The target is 1-(5-phosphoribosyl)-5-[(5-phosphoribosylamino)methylideneamino] imidazole-4-carboxamide isomerase from leotiomyceta.

Target sequence: MLGPGNEEAAREALRAWPDGLQVGGGINDKNAKEWIEAGANKVIITSFLFPDGKFSQERLDAVLNALGNDKERLVIDLSCRRRGEDSWFVAMNKWQTITDMEINQESIQKLEPYCSEFLIHAADNEGLQKGIDERLVEKLAQWASIPVTYAGGGRNLEDLETVKRLSSGKVHLTIGSALDCFGGSGVKLDDCTRWNRAQAS

Starting minibinder sequence: RPRGAVLFLASNGRVYLFIDDDDDDDFVLAFDDFTKRGDPPSVAAEVDPKKGTLDLFVRVDGRTPRLTFDLDDLR

Predicted complex (target, then binder):
Amino acid sequence: MLGPGNEEAAREALRAWPDGLQVGGGINDKNAKEWIEAGANKVIITSFLFPDGKFSQERLDAVLNALGNDKERLVIDLSCRRRGEDSWFVAMNKWQTITDMEINQESIQKLEPYCSEFLIHAADNEGLQKGIDERLVEKLAQWASIPVTYAGGGRNLEDLETVKRLSSGKVHLTIGSALDCFGGSGVKLDDCTRWNRAQAS
Amino acid sequence: RPRGAVLFLASNGRVYLFIDDDDDDDFVLAFDDFTKRGDPPSVAAEVDPKKGTLDLFVRVDGRTPRLTFDLDDLR
Repeated sequence: MLGPGNEEAAREALRAWPDGLQVGGGINDKNAKEWIEAGANKVIITSFLFPDGKFSQERLDAVLNALGNDKERLVIDLSCRRRGEDSWFVAMNKWQTITDMEINQESIQKLEPYCSEFLIHAADNEGLQKGIDERLVEKLAQWASIPVTYAGGGRNLEDLETVKRLSSGKVHLTIGSALDCFGGSGVKLDDCTRWNRAQAS
Repeated sequence: RPRGAVLFLASNGRVYLFIDDDDDDDFVLAFDDFTKRGDPPSVAAEVDPKKGTLDLFVRVDGRTPRLTFDLDDLR
């Protein structure tokens, strides 16, 4: 978890919007319930599930048990690296460590009973001019029966239409911009929100 | 990869804030879809590179909390 200043900011946000936010970053079986009690709607877990780069069913069971076995309180966040045309593996340590879990139908369906949403980062596509991993989007739509939010390479309205078409609306694409603390610029979320509303109408 | 923070709008109406952390995991807040509330929500972000801070000014339902995040902890 981030330092005390950022934890305080997160708790302020949770108090302002009780049951309206998801929180992630360093979540484990020992702190997951605390974040829910502080007002989080769901907690997001990532690296806790992969000690030493290996998937741990014991840890998944432990965190869900800490949440009262309520899958609606859990989001599983998987960062992945492409290892072939239809092959992606979960990656940890800022995407430097490839884990033993391939992302495929078996692994996605194994995880679905434990969470209510997936958050999937395509590490190879983040920050690149290449756009989204369309094959991964297609596969996620085929494999998952719960909502999936995809992050990695989304940059424009054409990508939004592509993901909607490829996934029949099942996969939700993220679009945004990086804030660079050295170059500093404001991002107007109002513009992004107006875009999303226009799509709904 | 550049250090910093990223704001994303997802096509499900959520807004994500990811803050790059020196841990394995990014710090993340996923804001609910506020488009279904009375007043339209708005968010502005202000980065101070000298202080290493990010301020989010989030306006929902007539309130505008200022949330300050420390980007220097990303080192």

All structures and binding effects here are model predictions, and experiments might show something different.

## Mutant 1

The binder receives the swaps A10→S, S11→P and G52→K. Its S11 pairs backbone to backbone with target L173, A10 grazes target T174 and nearby residues, and G52 has no steady contact.

The modelled interaction gets much weaker, and the starting design remains the parent sequence. No reliable pose emerges. Proline lacks a backbone NH and may disrupt the L173 pairing, though the other swaps could contribute.

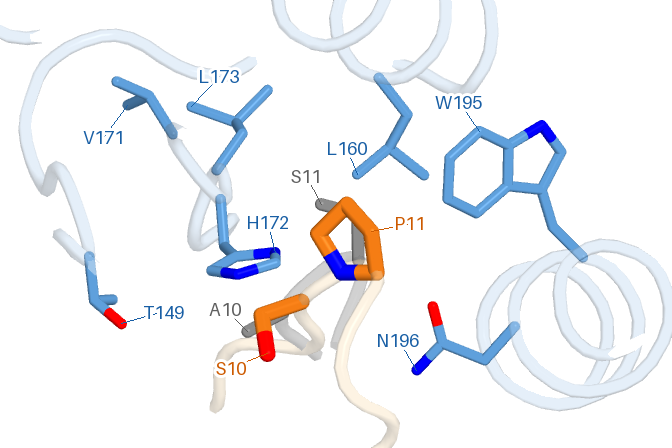
S11→P and A10→S near target H172, L173 and N196, with old side chains gray, new ones orange and target residues blue. In every panel, a dashed line is a polar contact in that particular model; only those that persist from model to model count as bonds in the text.

## Mutant 2

Next come L9→I, D20→E and R66→N. L9 pairs with the backbone of target I175 and rests against C192 and N196. D20 forms a salt bridge with target K94, and R66 brushes target E12.

Predicted binding is essentially unchanged, so the parent sequence stays. I9 keeps the pairing and packs against target L189 and C192, suggesting that a branched aliphatic residue fits here. E20 loses the salt bridge at no evident net cost.

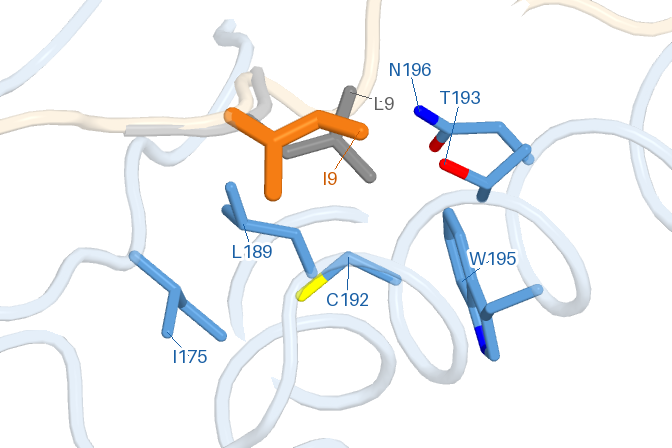
L9→I beside target I175, L189 and C192.

## Mutant 3

This mutant carries F27→L, D32→E and P65→H. F27 lies against target L2 and A10, D32 bonds to the backbone of target G20, and P65 touches target W17.

The set is predicted to boost binding and becomes the parent sequence. L27 retains only L2, E32 keeps the G20 bond, and H65 reaches target A16 as well as W17. Broader coverage of that helix may help, but no swap can be credited alone.

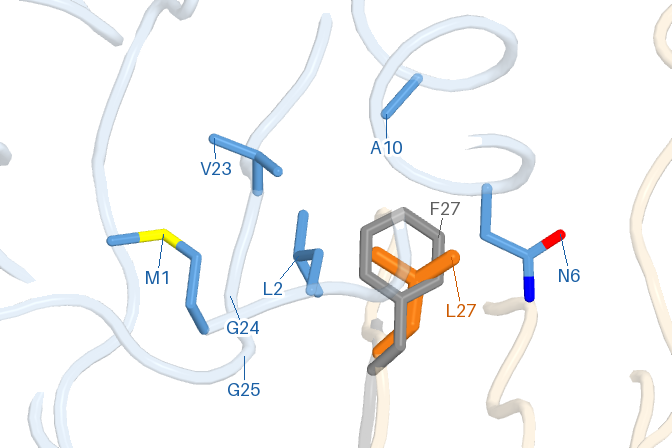
F27→L near target L2 and A10.

## Mutant 4

The swaps are R3→M, L9→V and D21→N. R3 skims target D180, L9 sits on target C192, and the D21 backbone bonds to target K94.

The modelled interaction holds about level, and none is kept. V9, like isoleucine, adds target L189 while preserving the I175 pairing. N21 bonds to the backbone of target M1 instead, and M3 remains peripheral.

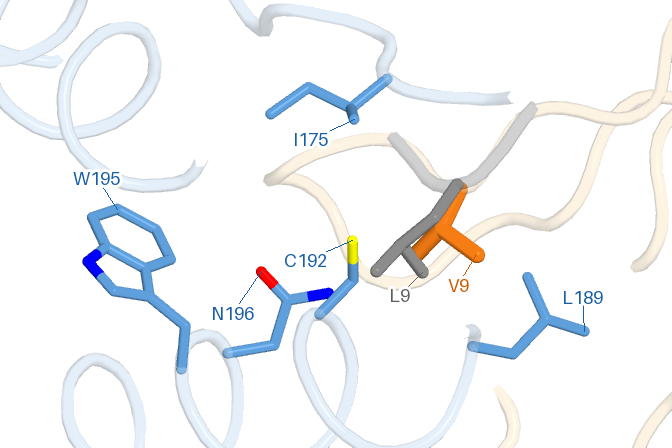
L9→V beside target I175, L189 and C192.

## Mutant 5

I19→E joins T35→S and D70→T. I19 and T35 make only glancing contact with target N6 and R197, respectively, while the D70 backbone bonds to N6.

Together they are predicted to diminish binding and are dropped. T70 keeps its bond, E19 stays marginal and S35 has no steady partner. Binder A5 and L7 lose their pairing with target L179 and S177, perhaps because a charge at strand position 19 unsettles the fold.

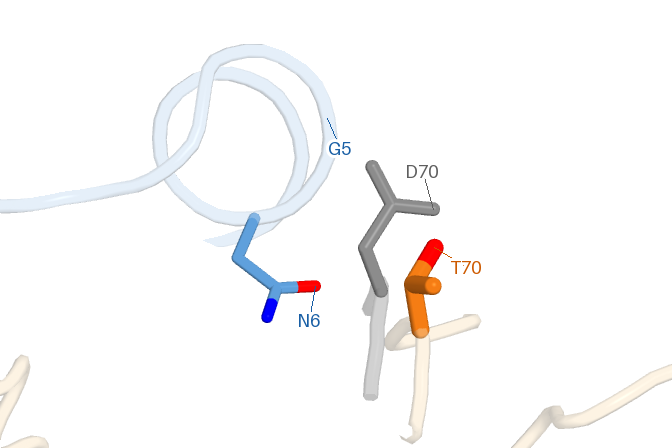
D70→T next to target G5 and N6.

## Mutant 6

Here F8→G and V58→L accompany L9→V. F8 covers target T174, I175 and G176, V58 touches target W17, and L9 packs against target C192.

The modelled interaction gets stronger, giving a new parent sequence. G8 and L58 make only light contacts, and V9 adds target L189. Binder V6 and A10 now settle onto target G176 and T174. Removing the phenyl ring may let the strand lie closer, although that swap is not tested alone.

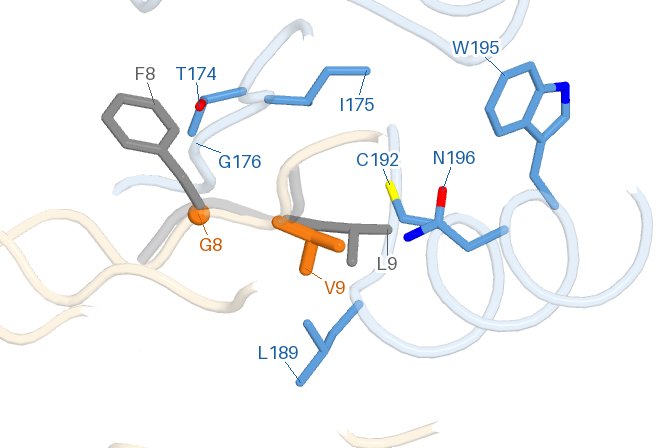
L9→V and F8→G along target T174, I175, G176 and C192.

## Mutant 7

This mutant combines N12→T, D25→M and A30→P. N12 hydrogen-bonds to target T149 and touches H172. D25 bonds to target S47 beside T46, and A30 pairs with the backbone of target Q22.

Predicted binding falls sharply, and the parent sequence stands. The pose shifts: T12 keeps only H172, M25 moves to target L2, A10 and V23, and P30 touches target G20. Proline cannot donate a backbone hydrogen bond, and methionine cannot replace aspartate's polar contacts, so several losses probably add up.

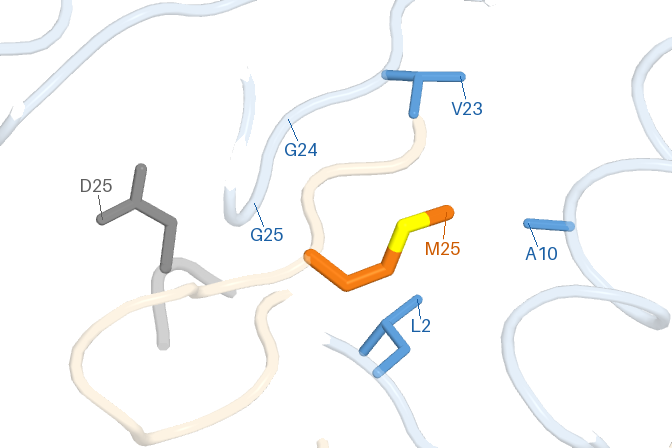
D25→M near target L2, A10 and V23, with the old binder laid onto the new pose.

## Mutant 8

Acidic loop residues change through D21→T, D22→E and E32→V. The D21 backbone bonds to target K94, which D22 only grazes. E32 pairs with target G20 and leans on W17.

The result is a weaker modelled interaction, and the swaps are discarded. T21 and E22 behave much like their predecessors, while V32 keeps G20 but loses W17. That lost packing, or the reduced negative charge near K94, may matter.

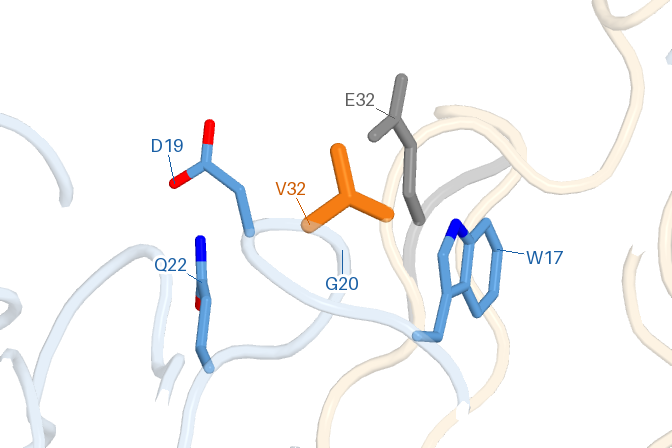
E32→V near target W17 and G20.

## Mutant 9

V28→T, L29→M and F69→I all fall in strands. V28 pairs with target G24 and touches I44, L29 rests on target V23, and F69 lies against target N6 and A9.

These swaps are predicted to diminish binding and are not retained. T28 keeps its contacts but puts a hydroxyl beside nonpolar I44. M29 trades V23 for target A10, and I69 scarcely reaches the helix. Poorer hydrophobic packing is a plausible cause.

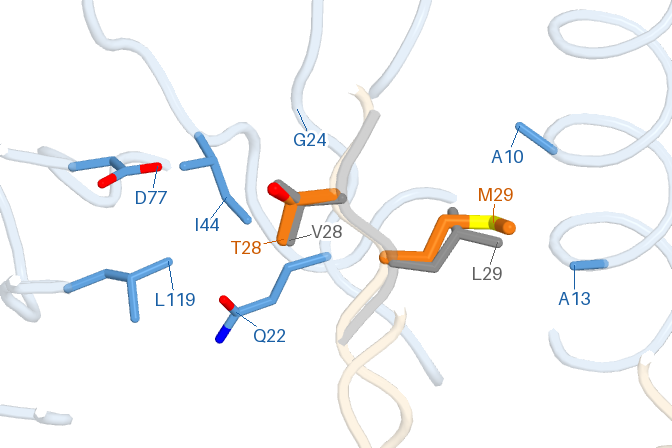
V28→T and L29→M near target A10, G24 and I44.

## Mutant 10

The binder takes R1→I, S11→F and L67→N. R1 lies on target W95, S11 bonds to the backbone of target L173 and touches W195, and L67 packs against target E12 and A13.

The modelled interaction gets far weaker, leaving the parent sequence in place. I1 has no steady contact, and N67 retains only A13. F11 keeps the backbone pairing but has no hydroxyl for serine's additional bond, a likely part of the cost.

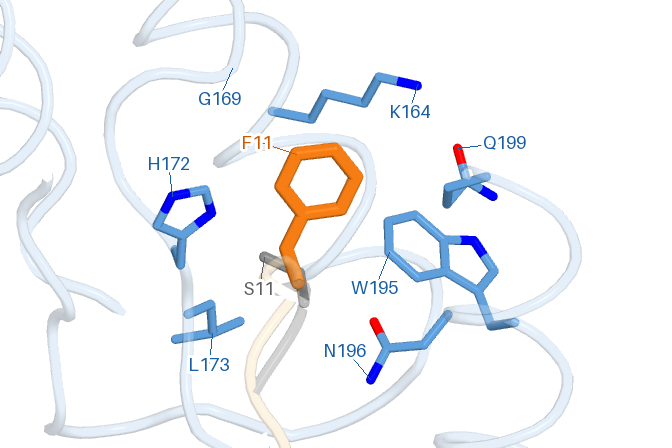
S11→F near target H172, L173 and W195.

## Mutant 11

Y16→A is tried with F31→W and E32→M. Y16 packs against target L119 and T149 and hydrogen-bonds to the latter. F31 touches target W17 and L21, and E32 contacts W17 and G20.

Predicted binding declines, so the mutant is set aside. A16 loses contact, W31 keeps the same partners, and M32 exchanges W17 for target N41. Binder N12 also loses its T149 bond, suggesting that the tyrosine supports a local polar network.

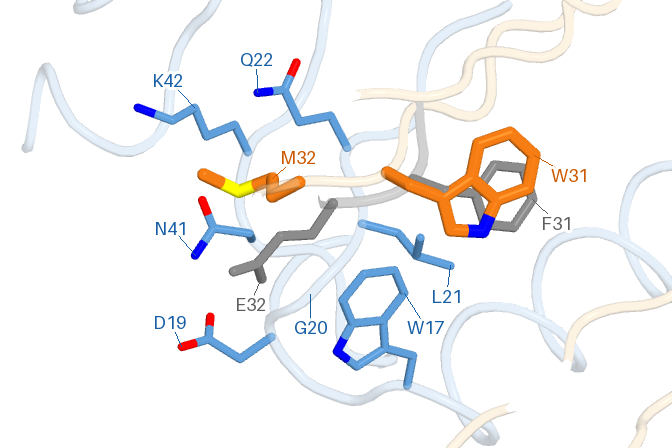
E32→M and F31→W around target W17, G20, L21 and N41.

## Mutant 12

The swaps are Y16→W, E32→A and D70→Y. Y16 bonds to target T149 and touches L119, E32 meets target W17 and G20, and the D70 backbone bonds to target N6.

This combination is predicted to diminish binding and is not carried forward. W16 preserves the packing without the hydrogen bond, A32 keeps only its G20 backbone bond, and Y70 adds target G5. With alanine also faring poorly at 16, tyrosine's hydroxyl may matter.

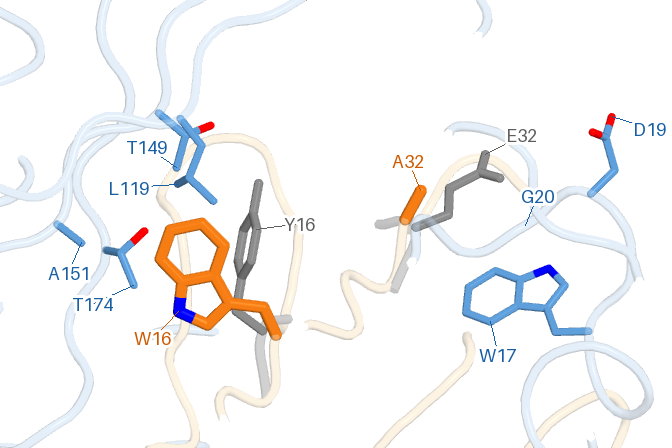
Y16→W and E32→A near target L119, T149, W17 and G20.

## Mutant 13

V9→M, L29→Q and E32→D come together. V9 nestles against target L189 and C192, L29 against target V23, and E32 against target W17 and G20.

A much weaker modelled interaction leaves the parent sequence unchanged. M9 extends to target T193, Q29 leaves V23 to bond with the backbone of target A10, and D32 keeps the same partners. The contacts explain little, though burying a polar amide at 29 could be costly.

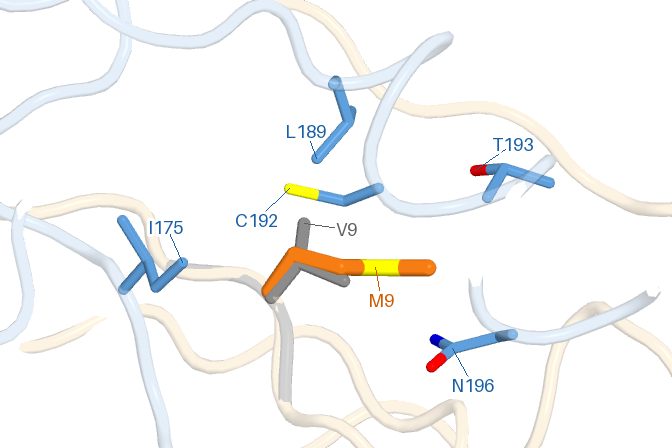
V9→M among target L189, C192 and T193.

## Mutant 14

This mutant has D25→S, L29→Y and E32→Q. D25 engages target T46 and S47, L29 touches target V23, and E32 contacts target W17 and G20.

It is predicted to diminish binding greatly and is dropped. S25 merely brushes target G26, Y29 spans target A10 and V23, and Q32 exchanges W17 for target N41. The lost S47 bonding and crowding by tyrosine are both possible reasons.

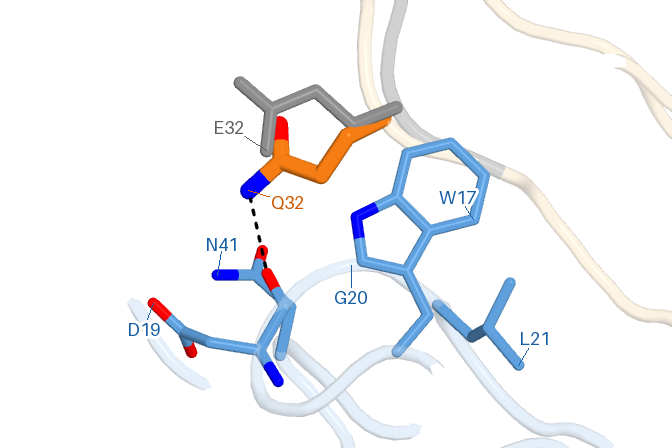
E32→Q near target W17, G20 and N41.

## Mutant 15

R1→Q, L58→A and T68→S each shorten a side chain. R1 rests on target W95. L58 lightly contacts target A13, A16 and W17, and T68 skims target G5 and A9.

The modelled interaction weakens, and the parent sequence stays. Q1 loses steady contact, A58 packs against W17, and S68 remains marginal. Glutamine, like isoleucine, fails to replace arginine on W95, which may contribute.

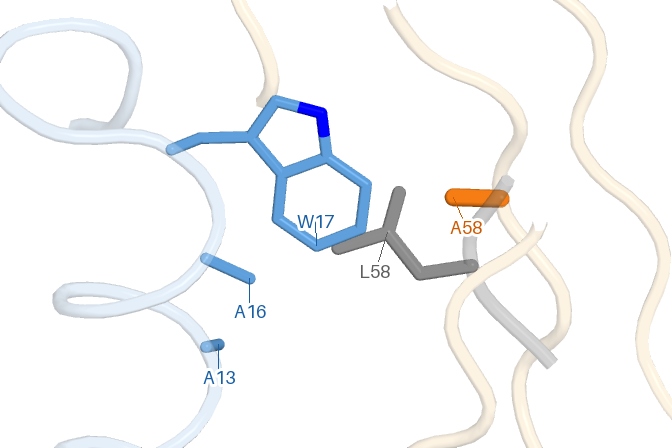
L58→A facing target A13, A16 and W17.

## Mutant 16

The swaps are V28→I, T35→A and L67→I. V28 pairs with target G24 and touches I44, T35 contacts target R197, and L67 lies on target E12 and A13.

They are predicted to boost binding and enter the parent sequence. I28 adds packing against G24, I67 gains target A9, and A35 lets go of R197. Isoleucine favors strands and may fill both spaces better, although the individual effects are unresolved.

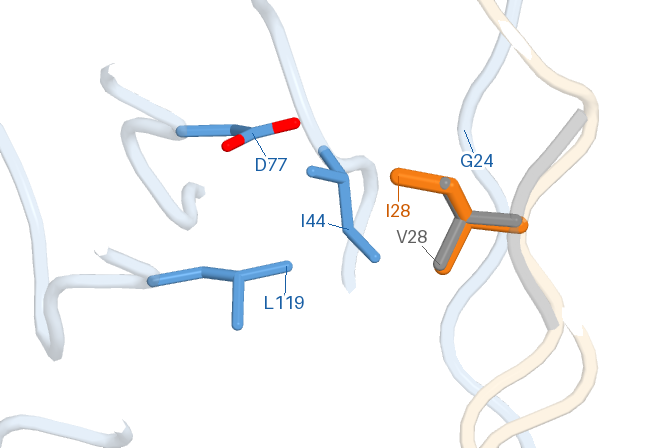
V28→I beside target G24 and I44.

## Mutant 17

N12→L is combined with L29→K and A30→N. N12 bonds to target T149 and touches H172, L29 packs against target V23, and A30 pairs with target Q22.

The modelled interaction gets much weaker, and none is kept. In a shifted pose, L12 loses contact, K29 only grazes Q22, and N30 touches Q22 without backbone pairing. Binder L7 and V9 also come unpaired from the target. A charge at the nonpolar 29 site may help displace the binder.

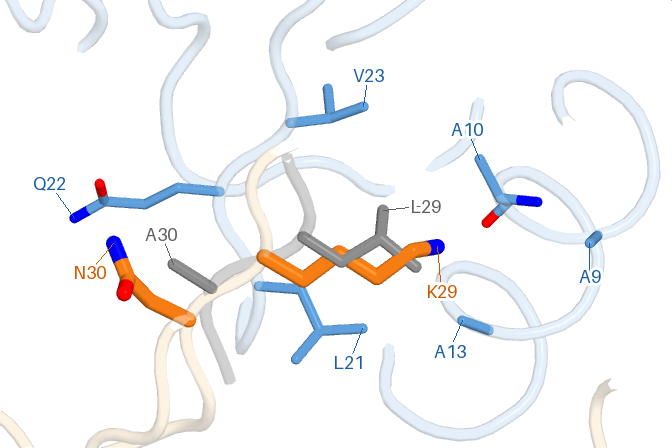
L29→K and A30→N near target Q22 and V23.

## Mutant 18

Larger side chains arrive with A5→L, S11→R and D21→F. A5 pairs with target L179, S11 with target L173, and the D21 backbone bonds to target K94.

Predicted binding diminishes, so the parent sequence is retained. All these bonds disappear: L5 moves to target F182, F21 has no steady partner, and R11 meets target H172, W195 and the like-charged K164. Bulk and repulsion probably pry the first strand away.

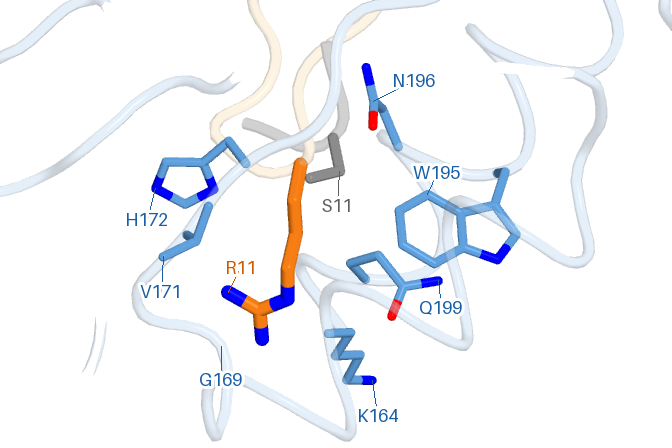
S11→R near target K164, H172 and W195.

## What the predictions favor

The best design is mutant 16, carrying F8→G, L9→V, F27→L, V28→I, D32→E, T35→A, V58→L, P65→H and L67→I. Its interface is confidently modelled, and its predicted binding is far stronger than that of the starting design.

Final sequence: RPRGAVLGVASNGRVYLFIDDDDDDDLILAFEDFAKRGDPPSVAAEVDPKKGTLDLFLRVDGRTHRITFDLDDLR

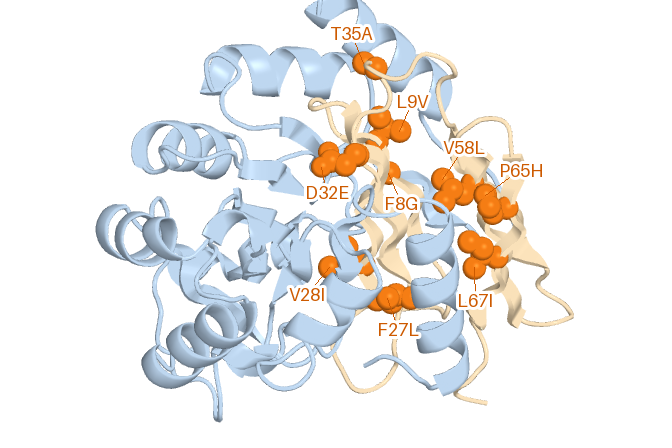
The final complex, with the target pale blue, the binder pale orange and side chains that differ from the start shown as orange spheres.

The predictions favor backbone pairing along two target strands. Binder positions 5, 7, 9 and 11 pair with target L179, S177, I175 and L173, while 28, 30 and 32 pair with target G24, Q22 and G20. Small residues suit 5, 8 and 30, and serine suits 11. Position 9 accepts valine, isoleucine or leucine.

Nonpolar packing appears to support this pairing: binder I28 on target I44, L29 on target V23, F31, L58 and V60 around target W17, and I67 and F69 along the target helix from N6 to A13.

The favored polar contacts join binder N12 to target T149, D25 to target T46 and S47, and R1 to target E126, with an acidic loop beside target K94. Tyrosine is preferred at 16 and glutamate at 32.

Since swaps come in groups, individual preferences remain inferences. The predictions argue against proline at 11 or 30, bulk at 5 or 11, positive charge near target K164, polar or aromatic replacements for binder L29, and giving up the hydrogen-bonding side chains at 12 and 25.